The starting design is a 66-residue helical minibinder that lays its second helix across the strands of its target, a RimJ/RimL family protein N-acetyltransferase from Marininema. All structures and outcomes here are computed, and none has been checked by experiment.

Target sequence: MEDQAIHQESKQQFTIRKLKPTDAAAYREIRLRSLREHPEAFASDVEDSEAYNEDLSRFADQLQERPGQFLLGAIAQDGLLKGIAGLVQYDKKKLMHKGMLWGMYVAPEIRGHGMGRRLVDSVIEEARQIANLEQIYLCVVSDNHVAKGLYERIGFTTFGREPHAMKLGGQYLDEEHMVLFL

Starting binder: SVTLDEFFDVMERFRAEAPQDEDTAGLYARAEQLYLELRASGNADDDPAAQARMRRMMERMERRMQ

A model of the two together, with the target as the first chain:
């Protein structure tokens, strides 16, 4: 009995749910954290400006309920937001069968416990409830073997590769373009 | 000023007219990522930073169509 109680208490328990505009502050904080940890993810993003980063309304706008889009958050036992993953569907009728996985981040302290898999599986589960959506795209740096391996195990396949997508510290990074059919 | 709909129109023209090679596929994927990111923001048509990003990407796509 002691071992089961200790085992259950030592395992992190997480709630995965859709984020809402009232989550804007937590969302902003995890976005800023991800930027500090992975600047390569934001190389073309002007959202790094100090004025933009202080504007909570922009983060709340991203969390507004809209057809064909959502952001999921992984909430740890301490109530803190530790992971995010989002989906956005095309709003053009000829393209509504397509969407993109975006905003994926898992805090380092919860990595290695299957949280990345749970988040992406949850995105896919929610995506299957979206009218007309049939496939999900994503981009991942080719050297990110952990993330690429995760997406491959889930069923994503590469359909394109951008050589020298980014130059960082004298090194070139390629990007993989992957798709999952629902 | 440029709108998200105008950006999309350039994306579709680019897909149809640019050389069919790996560089074009890569640039289209970046434009597609930007389009969907800005759609998710909900305010791209009124955001000068978003408009600047769209204009820069449109210029890149138009250069490759020549």
């Amino acid at each position: 009995m002691e071992d089961q109680a200790i085992h259950q208490e030592s395992k992190q328990q997480f709630t995965i749910r859709k984020l809402k505009p009232t989550d804007a502050a937590a969302y902003r904080e995890i976005r800023l954290r991800s930027l500090r940890e992975h600047p390569e993810a934001f190389a073309s993003d002007v959202e790094d400006s100090e004025a933009y980063n202080e504007d909570l309304s922009r983060f709340a706008d991203q969390l507004q309920e809209r057809p064909g889009q959502f952001l999921l958050g992984a909430i740890a036992q301490d109530g803190l937001l530790k992971g995010i993953a989002g989906l956005v569907q095309y709003d053009k009728k000829k393209l509504m069968h397509k969407g993109m996985l975006w905003g994926m981040y898992v805090a380092p302290e919860i990595r290695g416990h299957g949280m990345g898999r749970r988040l992406v599986d949850s995105v896919i589960e929610e995506a299957r409830q979206i009218a007309n959506l049939e496939q999900i795209y994503l981009c991942v740096v080719s050297d990110n073997h952990v993330a690429k391996g995760l997406y491959e195990r889930i069923g994503f396949t590469t359909f394109g590769r951008e050589p020298h997508a980014m130059k960082l510290g004298g090194q070139y990074l390629d990007e993989e373009h992957m798709v999952l059919f629902l | 000023s440029v709108t998200l709909d105008e950006f999309f129109d350039v994306m579709e023209r680019f897909r149809a007219e640019a050389p069919q090679d790996e560089d074009t596929a890569g640039l289209y994927a970046r434009a597609e990522q930007l389009y969907l990111e800005l759609r998710a923001s909900g305010n791209a048509d009124d955001d000068p930073a978003a408009q600047a990003r769209m204009r820069r990407m449109m210029e890149r796509m138009e250069r490759r169509m020549q």

On that helix, binder Leu36 and Ala40 cover a largely nonpolar target patch of Val88, Tyr90, Met100 and Trp102, flanked by salt bridges from binder Arg30, Glu32 and Arg39. The binder's first helix reaches the target loop carrying Lys92 and Leu95. Each step mutates the baseline, the best binder so far.

Problem: Binder Glu12, in the first helix, has no steady target contact, while Leu36 rests against target Val88, Tyr90 and Met100. What do Glu12Ala and Leu36Phe do together?

Solution: The pair underperforms in silico, and the binder cannot be placed reliably. A rigid ring may fit the leucine's site poorly, though this step cannot separate the mutations.

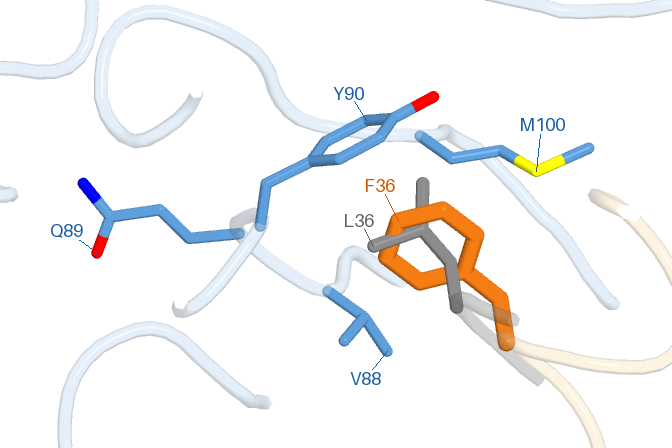
Leu36Phe near target Val88, Tyr90 and Met100, with the old side chain gray, the new one orange and target residues blue. These views use one predicted model apiece and draw its polar contacts as dashes; the text goes by what most predictions agree on, which may be fewer bonds.

Problem: Binder Ala40 touches target Val88 and Trp102, and its backbone hydrogen-bonds to Gln69. How does Ala40Gln fare?

Solution: Computed binding goes down, and no dependable pose emerges. The helix probably lies too close to the target here for a long polar side chain.

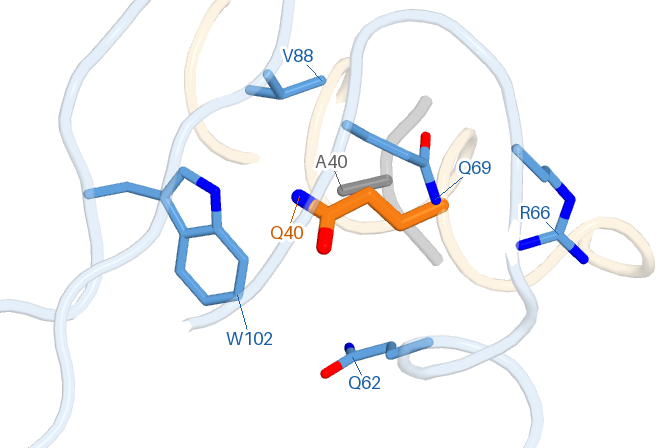
Ala40Gln with target Gln69, Val88 and Trp102.

Problem: Binder Val10 makes no lasting target contact, and Arg53, in the third helix, only grazes target Ser44. What follows from Val10Phe with Arg53Gln?

Solution: The calculation disfavors the pair and leaves its placement uncertain. The sparse original contacts do not explain why.

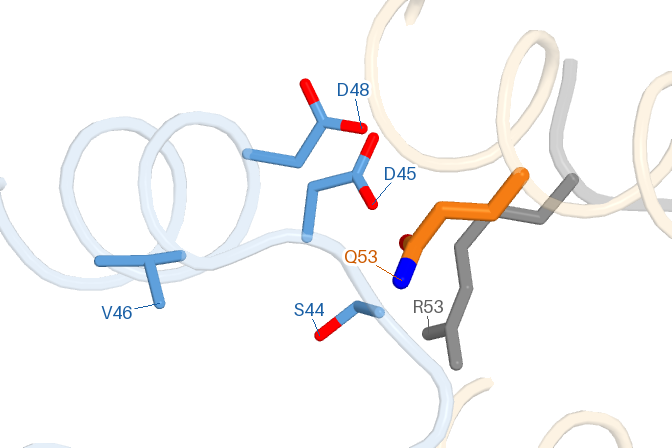
Arg53Gln beside target Ser44, Asp45, Val46 and Asp48.

Problem: Leu36Met alters the binder's contact with target Val88, Tyr90 and Met100, while Ala49Pro changes a third-helix residue with no steady partner. Does the combination help?

Solution: Predicted binding is weaker, with no trustworthy pose. Methionine lacks leucine's branched shape and proline can disturb a helix, so either could be responsible.

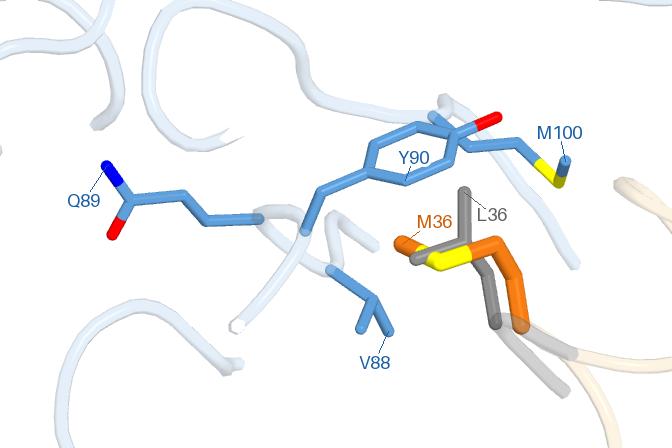
Leu36Met among target Val88, Tyr90 and Met100.

Problem: Binder Ser41, at the end of the second helix, brushes target Asp61 and Gln62. What does Ser41Tyr bring?

Solution: It outperforms the baseline in silico and is kept. The tyrosine lies against target Gln62 and hydrogen-bonds to Arg31, although binder Arg30 loses its packing against target Glu162. A large ring with a polar tip seems to span a gap that serine leaves open.

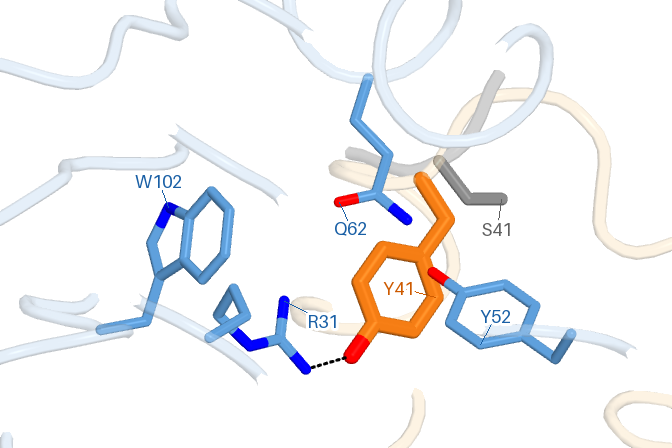
Ser41Tyr with target Arg31, Tyr52, Gln62 and Trp102.

Problem: With Tyr41 in place, what does Leu36Phe do alone at the binder's contact with target Val88, Tyr90 and Met100?

Solution: Computed binding goes down sharply, and the pose becomes unreliable. Both side chains are hydrophobic, so this site probably selects for size and shape as well.

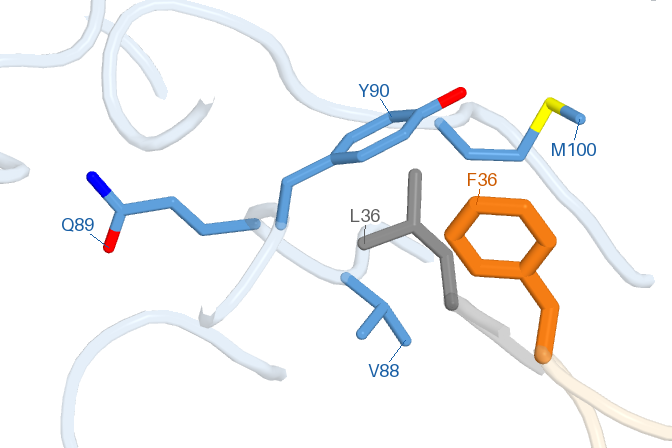
Leu36Phe beside target Val88, Gln89, Tyr90 and Met100.

Problem: Binder Asp5, in the first helix, forms a salt bridge with target Lys92. What is the effect of Asp5Leu?

Solution: The mutant is far inferior by the score and has no well-defined placement. Leucine cannot pair with lysine's charge, which suggests that the bridge helps anchor this helix.

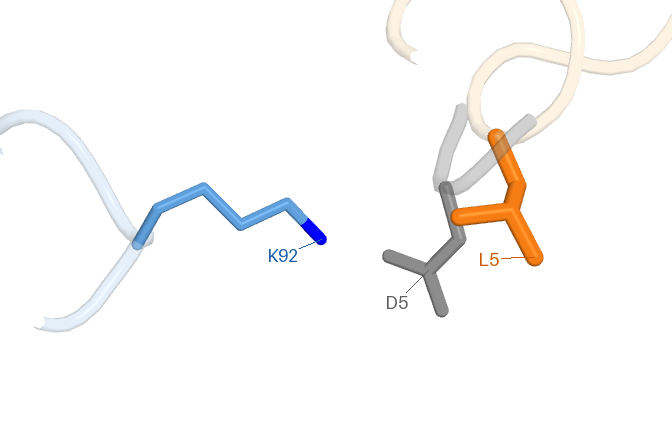
Asp5Leu next to target Lys92.

Problem: Binder Leu36 covers target Val88, Tyr90 and Met100, and Asp47, in a binder loop, forms a salt bridge with target Arg58. How do Leu36Gln and Asp47Ser fare?

Solution: They are strongly disfavored by the calculation, which finds no convincing pose. Placing an amide on a nonpolar patch and removing a charge pair could both contribute.

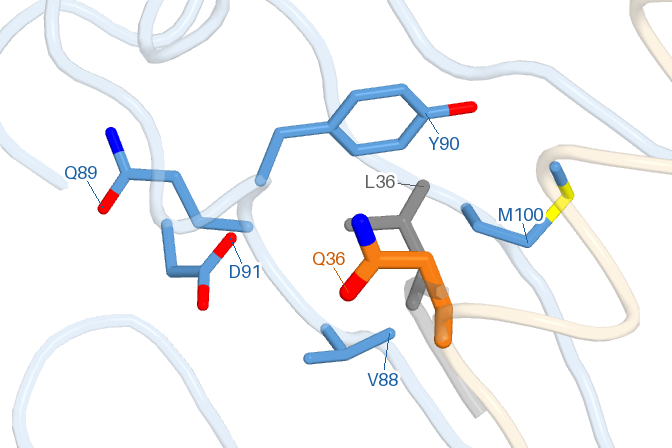
Leu36Gln with target Val88, Tyr90, Asp91 and Met100.

Problem: Binder Met11, in the first helix, just reaches target Tyr90. What comes of Met11Phe?

Solution: Predicted binding is weaker. The ring makes the same faint contact with Tyr90, so its bulk adds no visible interaction; the contacts do not account for the decline itself.

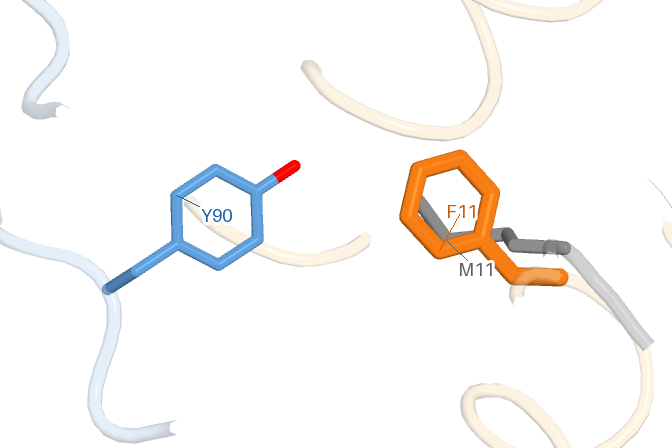
Met11Phe near target Tyr90.

Problem: Binder Arg39 touches target Val88, forms a salt bridge with Asp91 and hydrogen-bonds to the Gln89 backbone. Binder Arg53 skims target Ala43. What happens with Arg39Leu and Arg53Gln?

Solution: Computed binding goes up greatly, and both mutations join the baseline. Leu39 stays against target Val88 and Asp91 without the polar bonds. Gln53 lies along target Ser44 and Asp45 and hydrogen-bonds to the backbone of Ala43 and Asp45.

Binder Gln33, Leu34 and Glu37 also gain contacts at target Ala43 or Ser44, while binder Ala40 loses its bond to target Gln69. A closer fit along the Ala43 to Asp45 stretch may explain the gain, but neither mutation is isolated, and Arg53Gln earlier underperformed alongside Val10Phe.

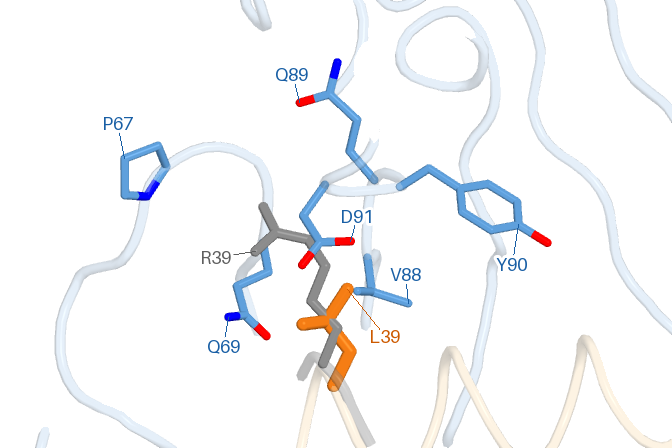
Arg39Leu with target Gln69, Val88, Gln89, Tyr90 and Asp91.

Problem: Binder Leu36 still meets target Val88, Tyr90 and Met100. Binder Tyr41 now touches target Val46, Gln62 and Trp102 and hydrogen-bonds to Glu47. What do Leu36Ala and Tyr41Ser do?

Solution: Predicted binding is much weaker, and the binder's position is left in doubt. Shrinking both side chains probably strips away considerable buried surface, though their shares are unknown.

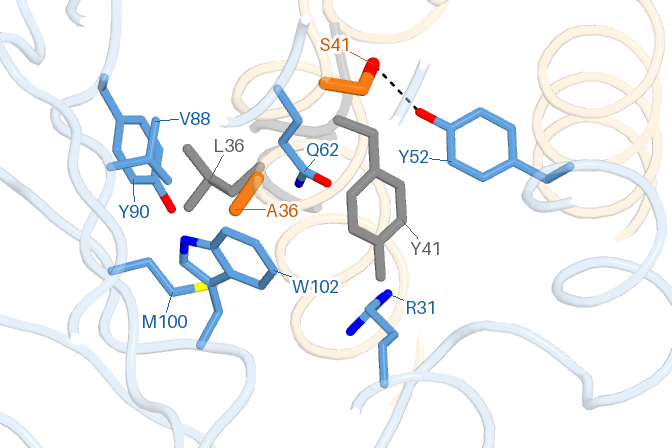
Tyr41Ser and Leu36Ala with target Arg31, Gln62, Val88, Tyr90, Met100 and Trp102.

Problem: Binder Ala49 has no steady hold on the target. Does Ala49Lys make a difference?

Solution: Computed binding stays about level, so the baseline stands. The lysine touches target Asp45 and Ser49 and hydrogen-bonds to the Asp48 backbone. Elsewhere, binder Arg30 gains a salt bridge to target Glu162, and binder Tyr41 meets target Arg31. The cost of ordering and desolvating a flexible lysine may cancel these gains.

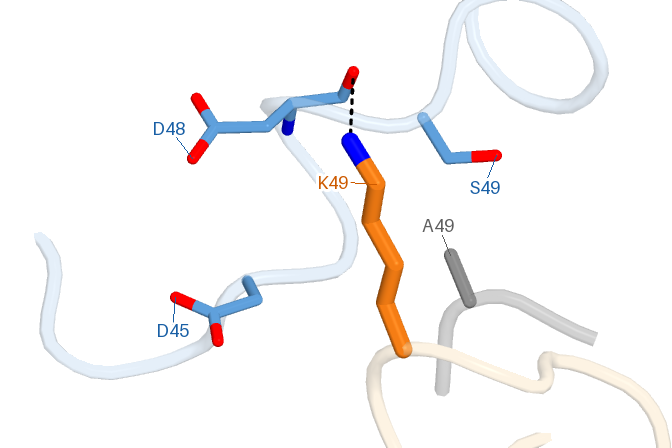
Ala49Lys beside target Asp45, Asp48 and Ser49.

Problem: Binder Ala29, in the second helix, rests on target His177, and Ala49 remains without a partner. How does Ala29Gly combined with Ala49Lys perform?

Solution: The pair is superior by the score and is carried forward. Gly29 lightly touches target Tyr137, Lys49 lies against target Asp45, Asp48 and Ser49, and binder Asn43 gains hydrogen bonds to target Tyr52 and Arg58. Since Ala49Lys alone changed little, the glycine appears to matter, at least alongside the lysine. Losing a methyl group may let the binder settle differently.

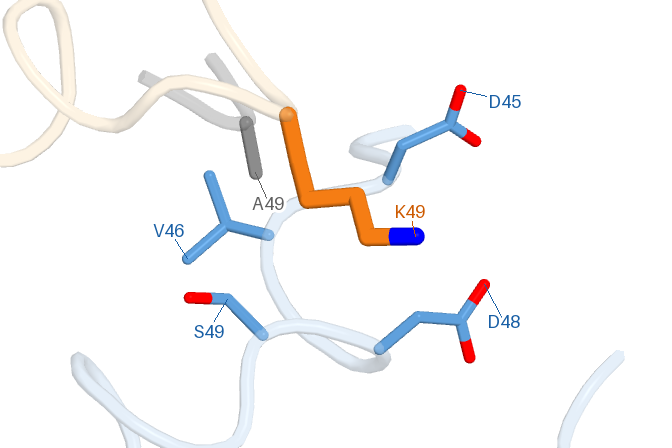
Ala49Lys with target Asp45, Val46, Asp48 and Ser49.

Problem: Binder Gln53 lies along target Ser44 and Asp45 and bonds to the backbone of Ala43 and Asp45. What does Gln53Asp change?

Solution: It underperforms in silico. The aspartate hydrogen-bonds to target Ser44 and the Asp45 backbone, but loses the Ala43 bond and brings its negative charge close to Asp45. Binder Asn43 also loses bonds to target Tyr52, Arg58 and Asp61. Repulsion and shorter reach are plausible causes.

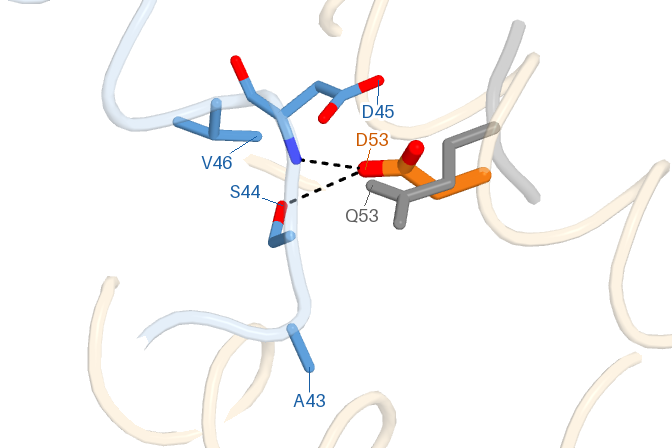
Gln53Asp with target Ala43, Ser44, Asp45 and Val46.

Problem: Binder Phe8 leans on target Lys92 and Leu95, and Met11 grazes target Tyr90. What results from Phe8Ile with Met11Ala?

Solution: Computed binding goes down. Ile8 contacts target Tyr90 instead, and Ala11 has no steady partner. Binder Gly26, Tyr28 and Ala40 gain hydrogen bonds while Glu37 and Asn43 lose some. The smaller side chains may let the binder shift, but neither can be singled out.

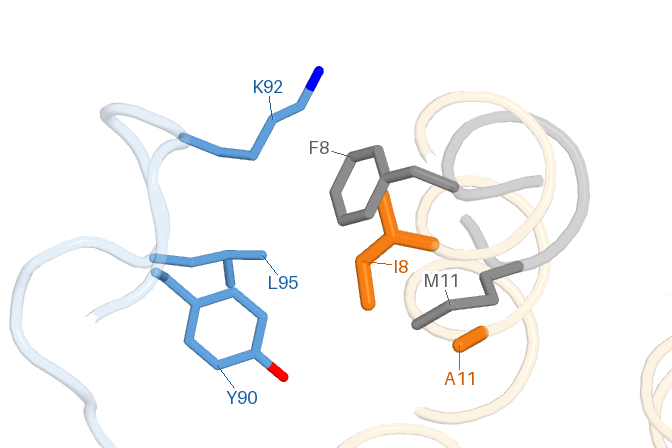
Phe8Ile and Met11Ala near target Tyr90, Lys92 and Leu95.

Problem: Binder Asp23, in the second helix, has no steady target contact, and Ala44, in the loop after it, nestles against target Val46 and Tyr52. How do Asp23Met and Ala44Lys fare?

Solution: The calculation disfavors them, and the baseline stands. Met23 finds no partner, while Lys44 gives up the alanine's contacts and approaches the like charge of target Arg58. Binder Asn43 loses bonds to target Tyr52 and Arg58. Repulsion is a reasonable suspect, though Asp23Met may contribute.

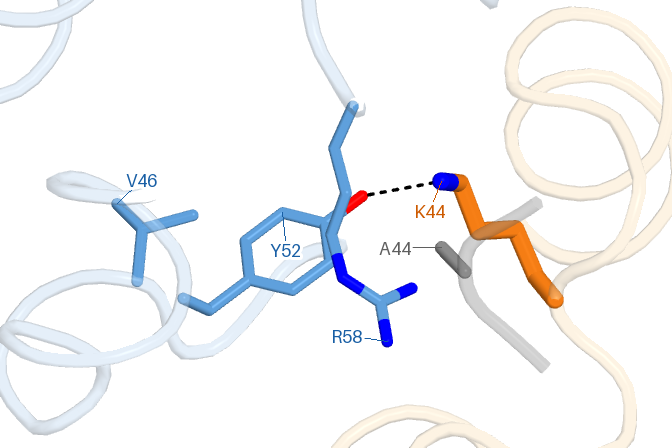
Ala44Lys with target Val46, Tyr52 and Arg58.

The best design overall carries Ala29Gly, Arg39Leu, Ser41Tyr, Ala49Lys and Arg53Gln. Its predicted binding is far stronger than that of the start, and its interface is modelled with confidence.

Final binder: SVTLDEFFDVMERFRAEAPQDEDTAGLYGRAEQLYLELLAYGNADDDPKAQAQMRRMMERMERRMQ

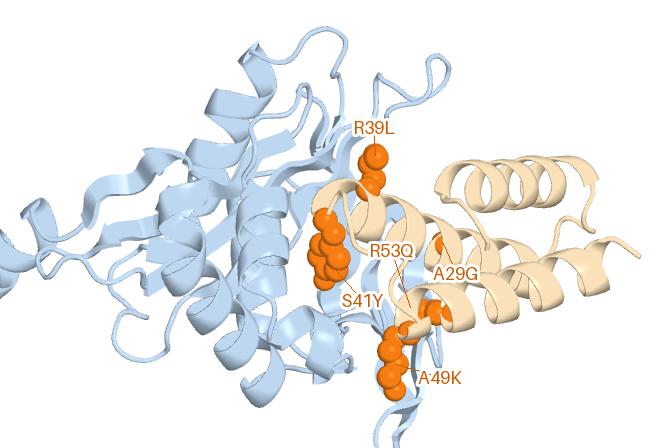
The final complex, with the target pale blue, the binder pale orange and side chains that differ from the start as orange spheres.

The predictions favor a closely fitted nonpolar center over target Val88, Tyr90, Met100 and Trp102, with leucine at binder position 36 and a small alanine at 40. Leucine at 39 extends that surface, and tyrosine at 41 reaches target Arg31, Val46 and Gln62.

Around this center, they favor an acid at binder position 5 for target Lys92. The best design also keeps Phe8 against target Lys92 and Leu95, pairs Glu32 with target Lys98, and uses Asn43 and a neutral Gln53 for hydrogen bonds near target Arg58 and Asp45, respectively. Glycine at 29 is favored in the company of Lys49.

The calculations argue against an aromatic ring at binder position 36 or 11, a long polar side chain at 40, and an acid at 53 beside target Asp45. With less certainty, they also disfavor other replacements for Leu36 and a positive charge at 44 beside target Arg58.